The target is a ZZ-type domain-containing protein from Xanthomonadaceae, possibly a single domain of it. Its site comprises a helix bearing acidic and nonpolar side chains, the loop after that helix, and a cysteine-containing stretch near the N-terminus.

Target sequence: MRHAQVPVFPCDICGTRCKAGAGVHGFQRIPGYDLIVCRNCFQTNHDGWAPMHEEAFENHLALKDIRLPARNAQGWYPREP

Starting antibody Fv: VH: QVQLVQSGAEVKKPGSSVKVSCKASGGSLINSAISWVRQAPGQGLEWMGWILPVRGLTNYAQKFQGRVIITADESSNTAYMELNSLKSEDTAVYYCAKRGLIRINRDDGPYVFVLDIWGQGTMVTVSS VL: DIVLTQTPLSLPVSLGDQASISCRSSQSVLQSKRNSKLHWYLQKPGQSPKLLIYKTSEKASGVPDRFSGSGSGTDFTLKISRVEAEDLGVYFCSQEEPYGKLTFGAGTKLELK

Predicted structure:
Amino acid sequence: MRHAQVPVFPCDICGTRCKAGAGVHGFQRIPGYDLIVCRNCFQTNHDGWAPMHEEAFENHLALKDIRLPARNAQGWYPREP
Amino acid sequence: QVQLVQSGAEVKKPGSSVKVSCKASGGSLINSAISWVRQAPGQGLEWMGWILPVRGLTNYAQKFQGRVIITADESSNTAYMELNSLKSEDTAVYYCAKRGLIRINRDDGPYVFVLDIWGQGTMVTVSS
Amino acid sequence: DIVLTQTPLSLPVSLGDQASISCRSSQSVLQSKRNSKLHWYLQKPGQSPKLLIYKTSEKASGVPDRFSGSGSGTDFTLKISRVEAEDLGVYFCSQEEPYGKLTFGAGTKLELK
């Protein structure tokens, strides 16, 4: 599955380049949203997608034809479906 | 609230190219879908395409495919629309636009391309 | 490809009249069960377009109650219950398709008799 070089891709939420592998450049999958995000976005948005990320999240779901989740008690989209 | 400020009017000869800029203030463009729409004098609105900068993804109207290049630069918070091989019928006001603060809900579908924030427009005149 | 047909193209009115503008889509938007992807814009002379109604019937911020939108499927209507001078200009309907394709109608010019 792996390339001769380590694959690099932008975080679906913040655009930070992620490498396949461990460490600060790692990634986290959120299968229910078909999201691949950097570890920082995953960890800092544990209680929902902060307002600054709302548009990126909405656009991603739109591109994937995935239904928006209900907003949580804070009015944020949950990190997981 | 985000505001969009476009570059100034341009006069171009047929066969040349124009590159219009659209700078955002009050928020980052990286997370937004940015659309380009033009309007020939006395005519209606015509969608040209959009960019989603965070993904580097573009979608162009078929009419402009091969002539239009839409880009964005995160460091300057600016989107660009370049139109090549200009003809006299490309004389128009060119707008950038995006969705503003309209919230959408689970029942609205995957997304809404409602354009409630518009740049002031850039007149491009193509004349021999 | 979707074509939006607006009727009439020109609508002469007196102030205080009721006005009704039609937008018909060549293809149904029932992929979205609420036709949420049909919008209306007003463009006054010398200005950028301004969002008036979104998702068929939702008023944008600051839009007076005299404006209403309705419709489903292929047929959509914008109504103004009592036209005021500030309402004069060109009205465009717009439809979006999946993955962000946009179409605009040709416009309806609301003008004084």
């Amino acid at each position: 599955m792996r390339h001769a070089q380590v694959p690099v891709f932008p975080c679906d939420i913040c655009g930070t380049r992620c490498k396949a592998g461990a460490g600060v450049h790692g990634f986290q999958r959120i299968p229910g949203y078909d999201l691949i995000v950097c570890r920082n976005c995953f960890q800092t948005n544990h209680d929902g997608w902060a307002p600054m990320h709302e548009e990126a999240f909405e656009n991603h779901l739109a591109l994937k034809d995935i239904r928006l989740p209900a907003r949580n008690a804070q009015g944020w989209y949950p990190r997981e479906p | 609230q985000v505001q969009l400020v476009q570059s100034g009017a341009e006069v171009k000869k047929p066969g040349s190219s124009v590159k219009v800029s659209c700078k955002a203030s009050g928020g980052s463009l990286i997370n937004s879908a940015i659309s380009w729409v033009r309007q020939a004098p006395g005519q209606g609105l015509e969608w040209m395409g959009w960019i989603l900068p965070v993904r580097g993804l573009t979608n162009y109207a078929q009419k402009f495919q091969g002539r239009v290049i839409i880009t964005a630069d995160e460091s300057s918070n600016t989107a660009y629309m370049e139109l090549n091989s200009l003809k006299s019928e490309d004389t128009a006001v060119y707008y950038c636009a995006k969705r503003g603060l309209i919230r959408i809900n689970r029942d609205d579908g995957p997304y809404v391309f409602v354009l409630d924030i518009w740049g002031q427009g850039t007149m491009v005149t193509v004349s021999s | 490809d979707i074509v939006l047909t607006q009727t009439p193209l020109s609508l002469p009115v007196s102030l205080g009249d009721q006005a009704s503008i039609s937008c018909r889509s060549s293809q149904s938007v029932l992929q979205s069960k609420r036709n949420s992807k049909l919008h209306w814009y007003l463009q006054k002379p010398g200005q950028s377009p301004k969002l008036l109604i979104y998702k068929t019937s939702e008023k944008a911020s600051g839009v007076p109650d005299r404006f209403s939108g309705s419709g489903s499927g292929t047929d959509f209507t914008l109504k103004i219950s009592r036209v005021e001078a500030e309402d004069l200009g060109v009205y465009f309907c717009s439809q979006e398709e999946p993955y962000g394709k946009l179409t605009f109608g040709a416009g309806t010019k609301l003008e004084l008799k």

All structures and binding effects here are computed, not measured. H: and L: mark the binder's heavy and light chains, and unprefixed residues belong to the target. Numbering is sequential along each chain.

The first mutant combines H:Asp108Glu and H:Pro110Arg in CDR-H3. The aspartate has no stable partner, while the proline rests on Ala62. The pair is predicted to enhance affinity and becomes the current lead. The pose shifts: the H:Glu108 backbone hydrogen-bonds to Arg67, and H:Leu101 replaces H:Ile104 against Glu58 and Leu68. This rearrangement may outweigh losing the H:Arg99 salt bridge to Glu58 and placing H:Arg110 near the like-charged Arg67.

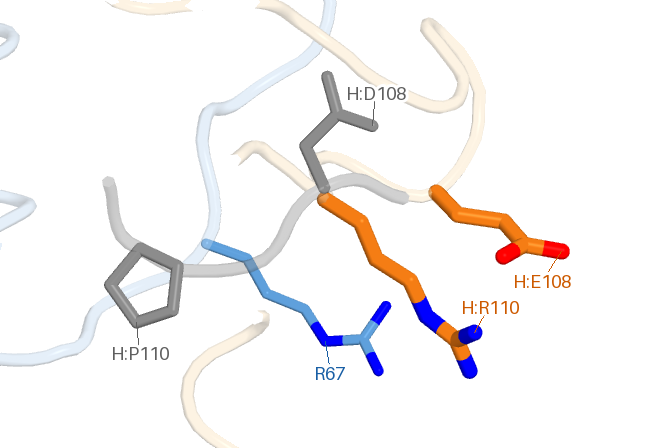
H:Asp108Glu and H:Pro110Arg near Arg67, with the old binder overlaid on the new pose, old side chains gray, new ones orange and target residues blue. Only one of the repeated predictions is pictured each time, with dashes for its possible hydrogen bonds; only those that persist from model to model count as bonds in the text.

Next come H:Ser32Met, H:Arg55Val and H:Arg106Asn, one in each heavy-chain CDR. The serine hydrogen-bonds to Glu55, H:Arg55 forms a salt bridge with Asp12, and H:Arg106 has no lasting contact. With these mutations, predicted affinity increases, and all are kept. H:Val55 lies against Pro10 and Asp12, H:Met32 grazes Glu55 and Asn59, and H:Asn106 stays free. Compact nonpolar packing may compensate for the salt bridge, though no single mutation can be credited.

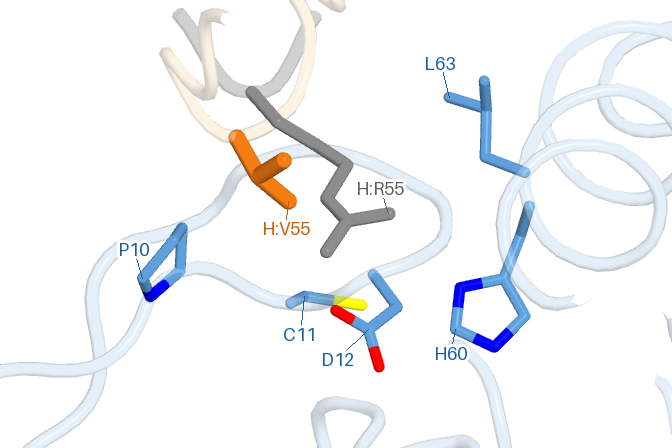
H:Arg55Val beside Pro10, Asp12 and Leu63.

H:Arg103Trp replaces a CDR-H3 arginine that leans on Leu68 and hydrogen-bonds to the Pro69 backbone. This mutation weakens modelled binding and is dropped. Tryptophan still meets Leu68, but the Pro69 bond disappears, as do bonds from H:Gly109 and H:Tyr111 to the target backbone. The rigid ring probably unsettles the surrounding loop.

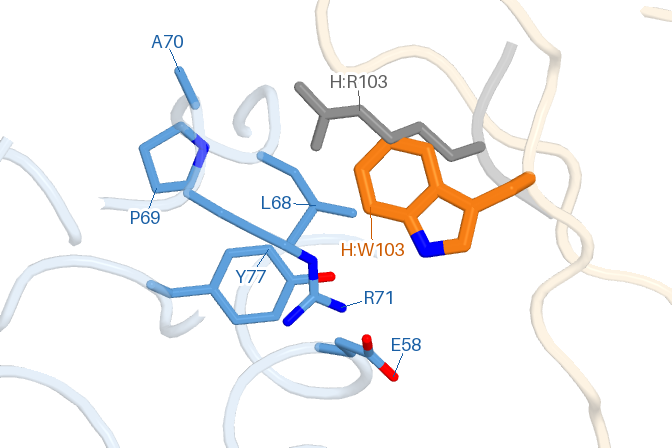
H:Arg103Trp with Glu58, Leu68, Pro69 and Arg71.

H:Leu101Trp and H:Gly109Gln alter the leucine against Glu58 and Leu68 and a glycine whose backbone bonds to that of Leu68. The mutant is expected to bind far less tightly than the current lead. Tryptophan reaches Glu58 and Ala62 and hydrogen-bonds to Asn59, but glutamine only skims the target loop, and H:Arg103 loses Leu68 and Pro69. Added bulk at either position may disrupt the pairing of the loops, despite a new H:Glu108 salt bridge to Arg71.

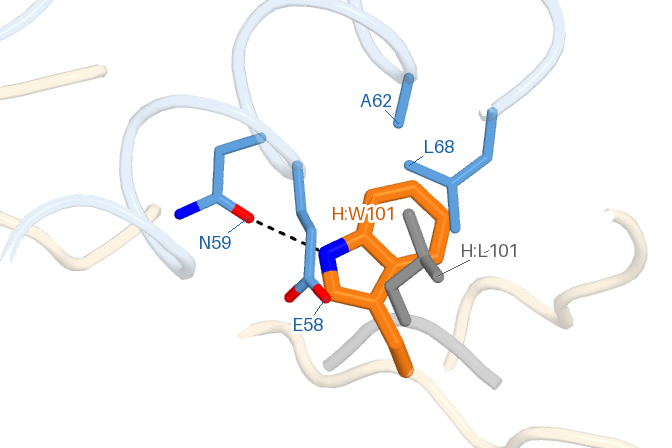
H:Leu101Trp among Glu58, Asn59, Ala62 and Leu68.

H:Leu101Pro alone changes the same leucine beside Glu58 and Leu68. Computation classes it as strongly affinity-reducing. Proline hardly reaches Glu58, and H:Arg103 again loses its Pro69 bond. Its short ring likely removes packing while constraining the CDR-H3 backbone.

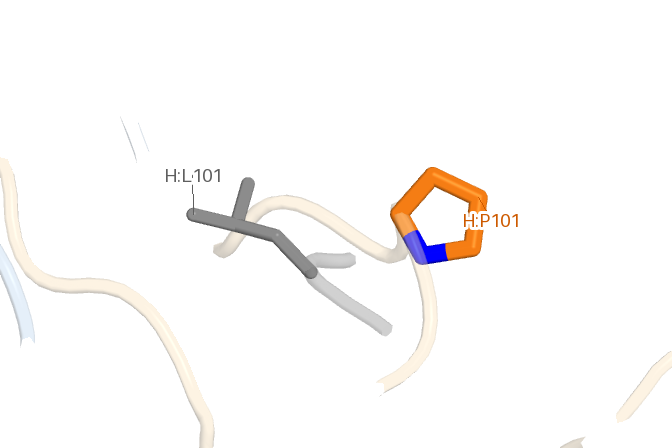
H:Leu101Pro, with the old binder overlaid on the new pose and no target residue within drawing distance.

H:Leu101Val revisits that leucine, together with H:Arg110Gly, which removes the positive charge near Arg67. Affinity is expected to fall. Valine holds no consistent contact, glycine merely brushes Leu68, and H:Arg103 comes off Leu68. Valine may be too short to stand in for leucine, although glycine could also loosen the loop.

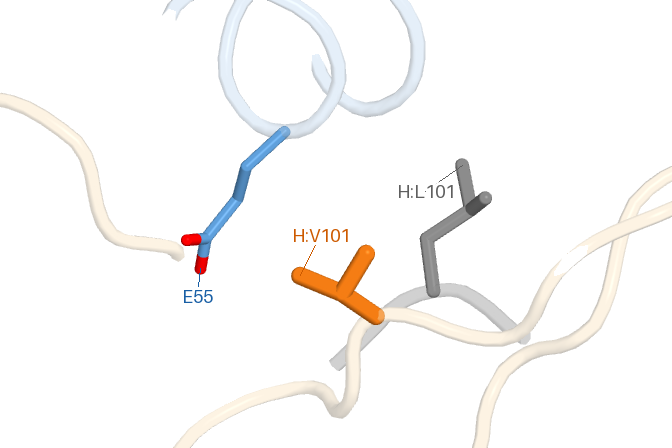
H:Leu101Val near Glu55, with the old binder overlaid on the new pose.

H:Ala33Arg and H:Lys98Gly change a CDR-H1 alanine lightly touching Asn59 and a CDR-H3 lysine salt-bridged to Glu55. Together they greatly weaken predicted binding. The mutant cannot be placed reliably, so its contacts are unknown. Losing the charge pair and crowding the helix with arginine are both plausible causes.

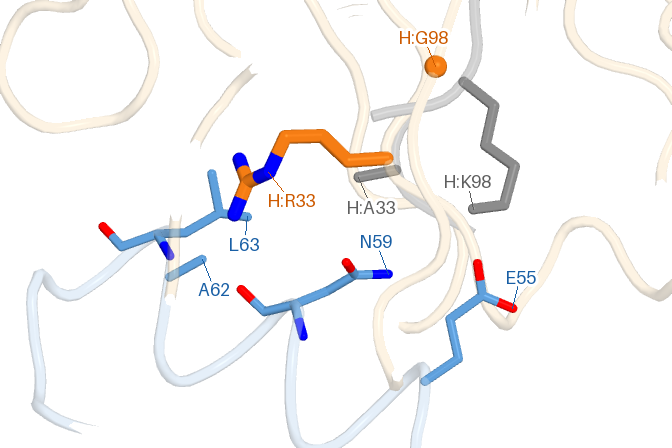
H:Ala33Arg and H:Lys98Gly overlaid on the earlier pose, near Glu55, Asn59, Ala62 and Leu63.

H:Tyr111Leu comes with L:Lys37Trp. The CDR-H3 tyrosine nestles among Ala62, Ile66, Arg67 and Leu68 and hydrogen-bonds to the Leu61 and Ile66 backbones, whereas the CDR-L1 lysine has no regular partner. This mutant is predicted to bind less well than the current lead. Leucine retains only the packing with Ala62 and Leu68, and tryptophan finds no partner either. The missing hydrogen bonds are a likely cost.

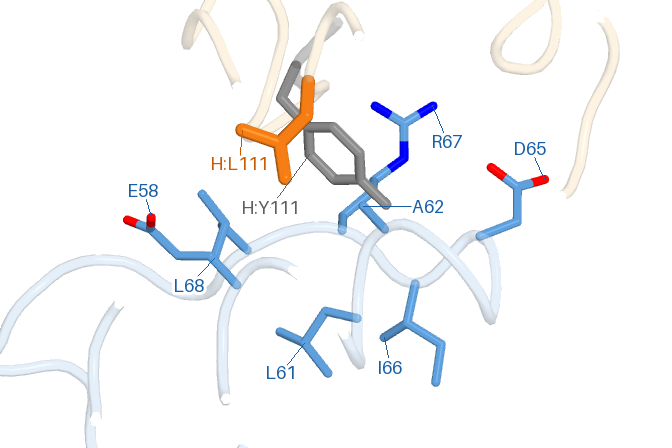
H:Tyr111Leu among Leu61, Ala62, Ile66 and Leu68.

In CDR-H1, H:Asn31Pro and H:Ala33Ile replace an asparagine whose backbone bonds to Asn59 and the alanine grazing that residue. The computed classification is affinity-enhancing, and both carry forward. Proline preserves the backbone bond and adds contact with Glu55 and Ala56, while isoleucine fits against Asn59 and Leu63. Fuller nonpolar coverage of the helix probably explains the gain.

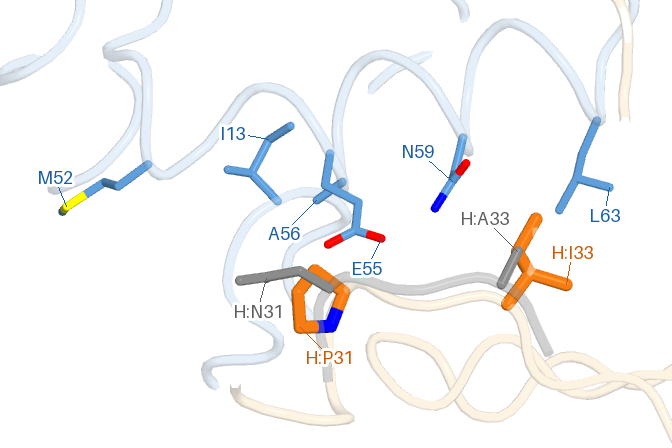
H:Asn31Pro and H:Ala33Ile along Glu55, Ala56, Asn59 and Leu63.

H:Met32Ile, H:Arg110Glu and H:Tyr111Trp alter the methionine skimming Glu55 and Asn59, the arginine near Arg67, and the tyrosine now bonded to the Leu61, Ala62 and Ile66 backbones. With this combination, modelled affinity decreases. Isoleucine meets Glu55, and glutamate forms no stable pair with Arg67. Tryptophan covers Ala62 and Leu68 but hydrogen-bonds only to Ile66. Loss of the tyrosine hydroxyl may matter, though its effect is not isolated.

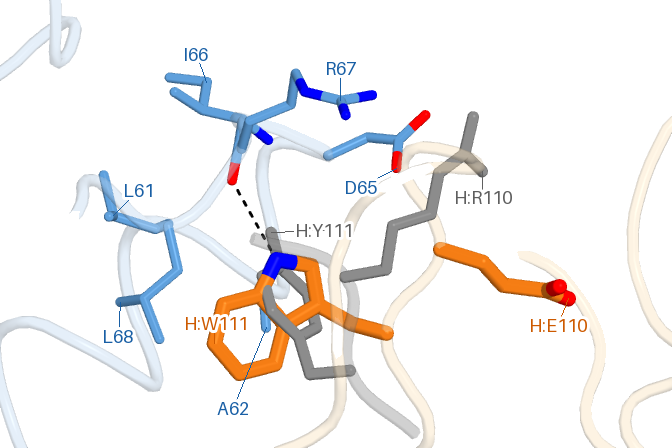
H:Tyr111Trp and H:Arg110Glu near Leu61, Ala62, Ile66 and Arg67.

L:Lys33Thr swaps a CDR-L1 lysine that has no persistent target contact. It leaves predicted binding essentially as is and is not adopted. Threonine is equally unengaged, suggesting that this position lies outside the working interface.

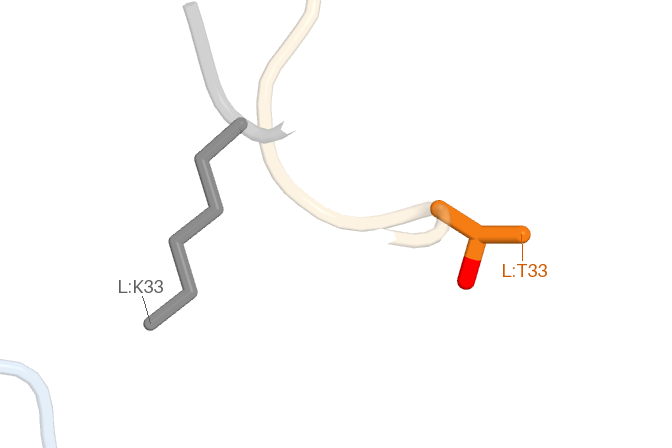
L:Lys33Thr, with the old binder overlaid on the new pose and no target residue near enough to show.

L:Gly100Pro changes a CDR-L3 glycine just within reach of Leu63. The mutant is expected to bind more tightly than the current lead and takes its place. Proline sits against Leu63, plausibly adding hydrophobic contact while stiffening its loop. Elsewhere, H:Arg103 gains a salt bridge to Glu54, H:Leu101 meets Glu55 and H:Tyr111 meets Leu61, although H:Gly109 loses its backbone bond.

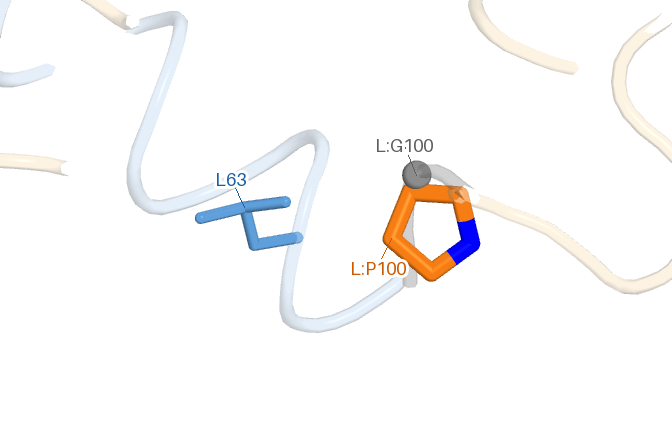
L:Gly100Pro beside Leu63.

H:Val54Asn and L:Tyr99Val replace a CDR-H2 valine resting on Cys14 and a CDR-L3 tyrosine that covers Ala62 and bonds to its backbone. The prediction classes the pair as affinity-reducing. Asparagine trades the Cys14 contact for a hydrogen bond to the Asp12 backbone, and valine scarcely reaches Ala62. The new bond apparently cannot repay what is lost.

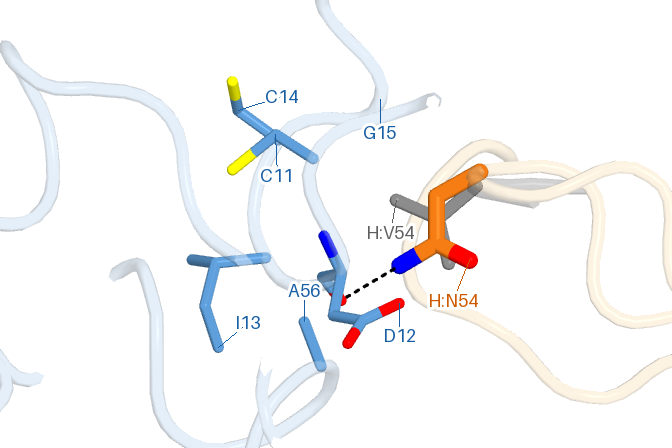
H:Val54Asn near Asp12, Ile13 and Cys14.

H:Pro31Asp replaces the proline that lies against Glu55 and Ala56 and bonds through its backbone to Asn59. Affinity is predicted to drop sharply. Aspartate keeps the Glu55 and Asn59 contacts but loses Ala56, and the bonds from H:Arg99 to Asn59 and H:Arg103 to Glu54 vanish. A carboxylate beside Glu55 is probably repelled by this acidic end of the helix.

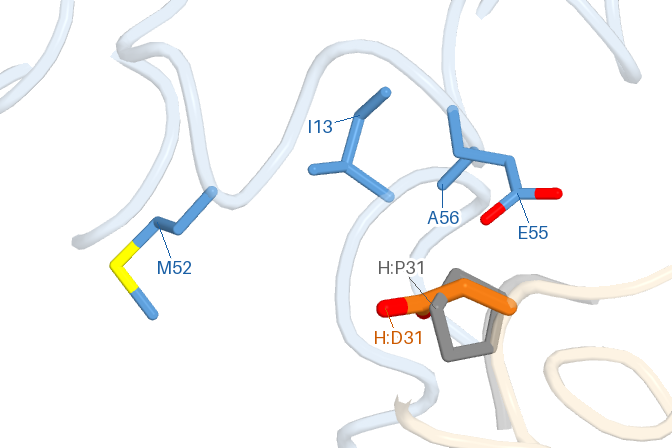
H:Pro31Asp with Ile13, Met52, Glu55 and Ala56.

H:Arg103Trp returns alongside L:Pro98Lys. The arginine now pairs with Glu54 while lying near Arg71, and the CDR-L3 proline has no settled contact. These mutations weaken computed binding. Tryptophan lies on Glu58 and Leu68 and hydrogen-bonds to Glu58, while lysine remains unengaged. As before, the ring seems a poor exchange for arginine's polar contacts, though losing the proline may contribute.

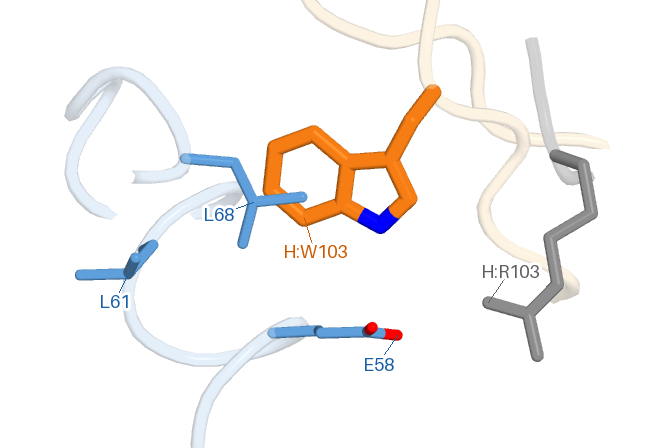
H:Arg103Trp near Glu58, Leu61 and Leu68, with the old binder overlaid on the new pose.

The best design overall carries H:Asn31Pro, H:Ser32Met, H:Ala33Ile, H:Arg55Val, H:Arg106Asn, H:Asp108Glu, H:Pro110Arg and L:Gly100Pro. It is predicted to bind far better than the starting Fv, with a confidently modelled interface.

Final sequence: VH: QVQLVQSGAEVKKPGSSVKVSCKASGGSLIPMIISWVRQAPGQGLEWMGWILPVVGLTNYAQKFQGRVIITADESSNTAYMELNSLKSEDTAVYYCAKRGLIRINNDEGRYVFVLDIWGQGTMVTVSS VL: DIVLTQTPLSLPVSLGDQASISCRSSQSVLQSKRNSKLHWYLQKPGQSPKLLIYKTSEKASGVPDRFSGSGSGTDFTLKISRVEAEDLGVYFCSQEEPYPKLTFGAGTKLELK

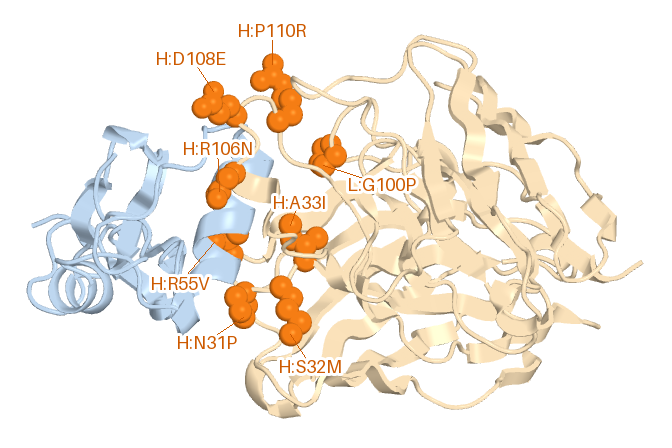
The whole final complex, with the target pale blue, the binder pale orange and side chains that differ from the start as orange spheres.

For this target, the predictions favor snug nonpolar coverage of the helix: H:Pro31 at Glu55 and Ala56, with H:Ile33, H:Trp50 and L:Pro100 around Leu63. Small hydrophobic residues, H:Val54 and H:Val55, suit Cys14, Pro10 and Asp12, and H:Leu101 fares better than the larger or shorter replacements tried. The favored polar contacts are positive charges from H:Lys98 and H:Arg103 facing Glu55 and Glu54, and hydrogen bonds from H:Tyr111 and L:Tyr99 to the target backbone. Several of these preferences rest on combined mutations. The clearest things to avoid are aspartate in place of H:Pro31, proline in place of H:Leu101 and tryptophan in place of H:Arg103.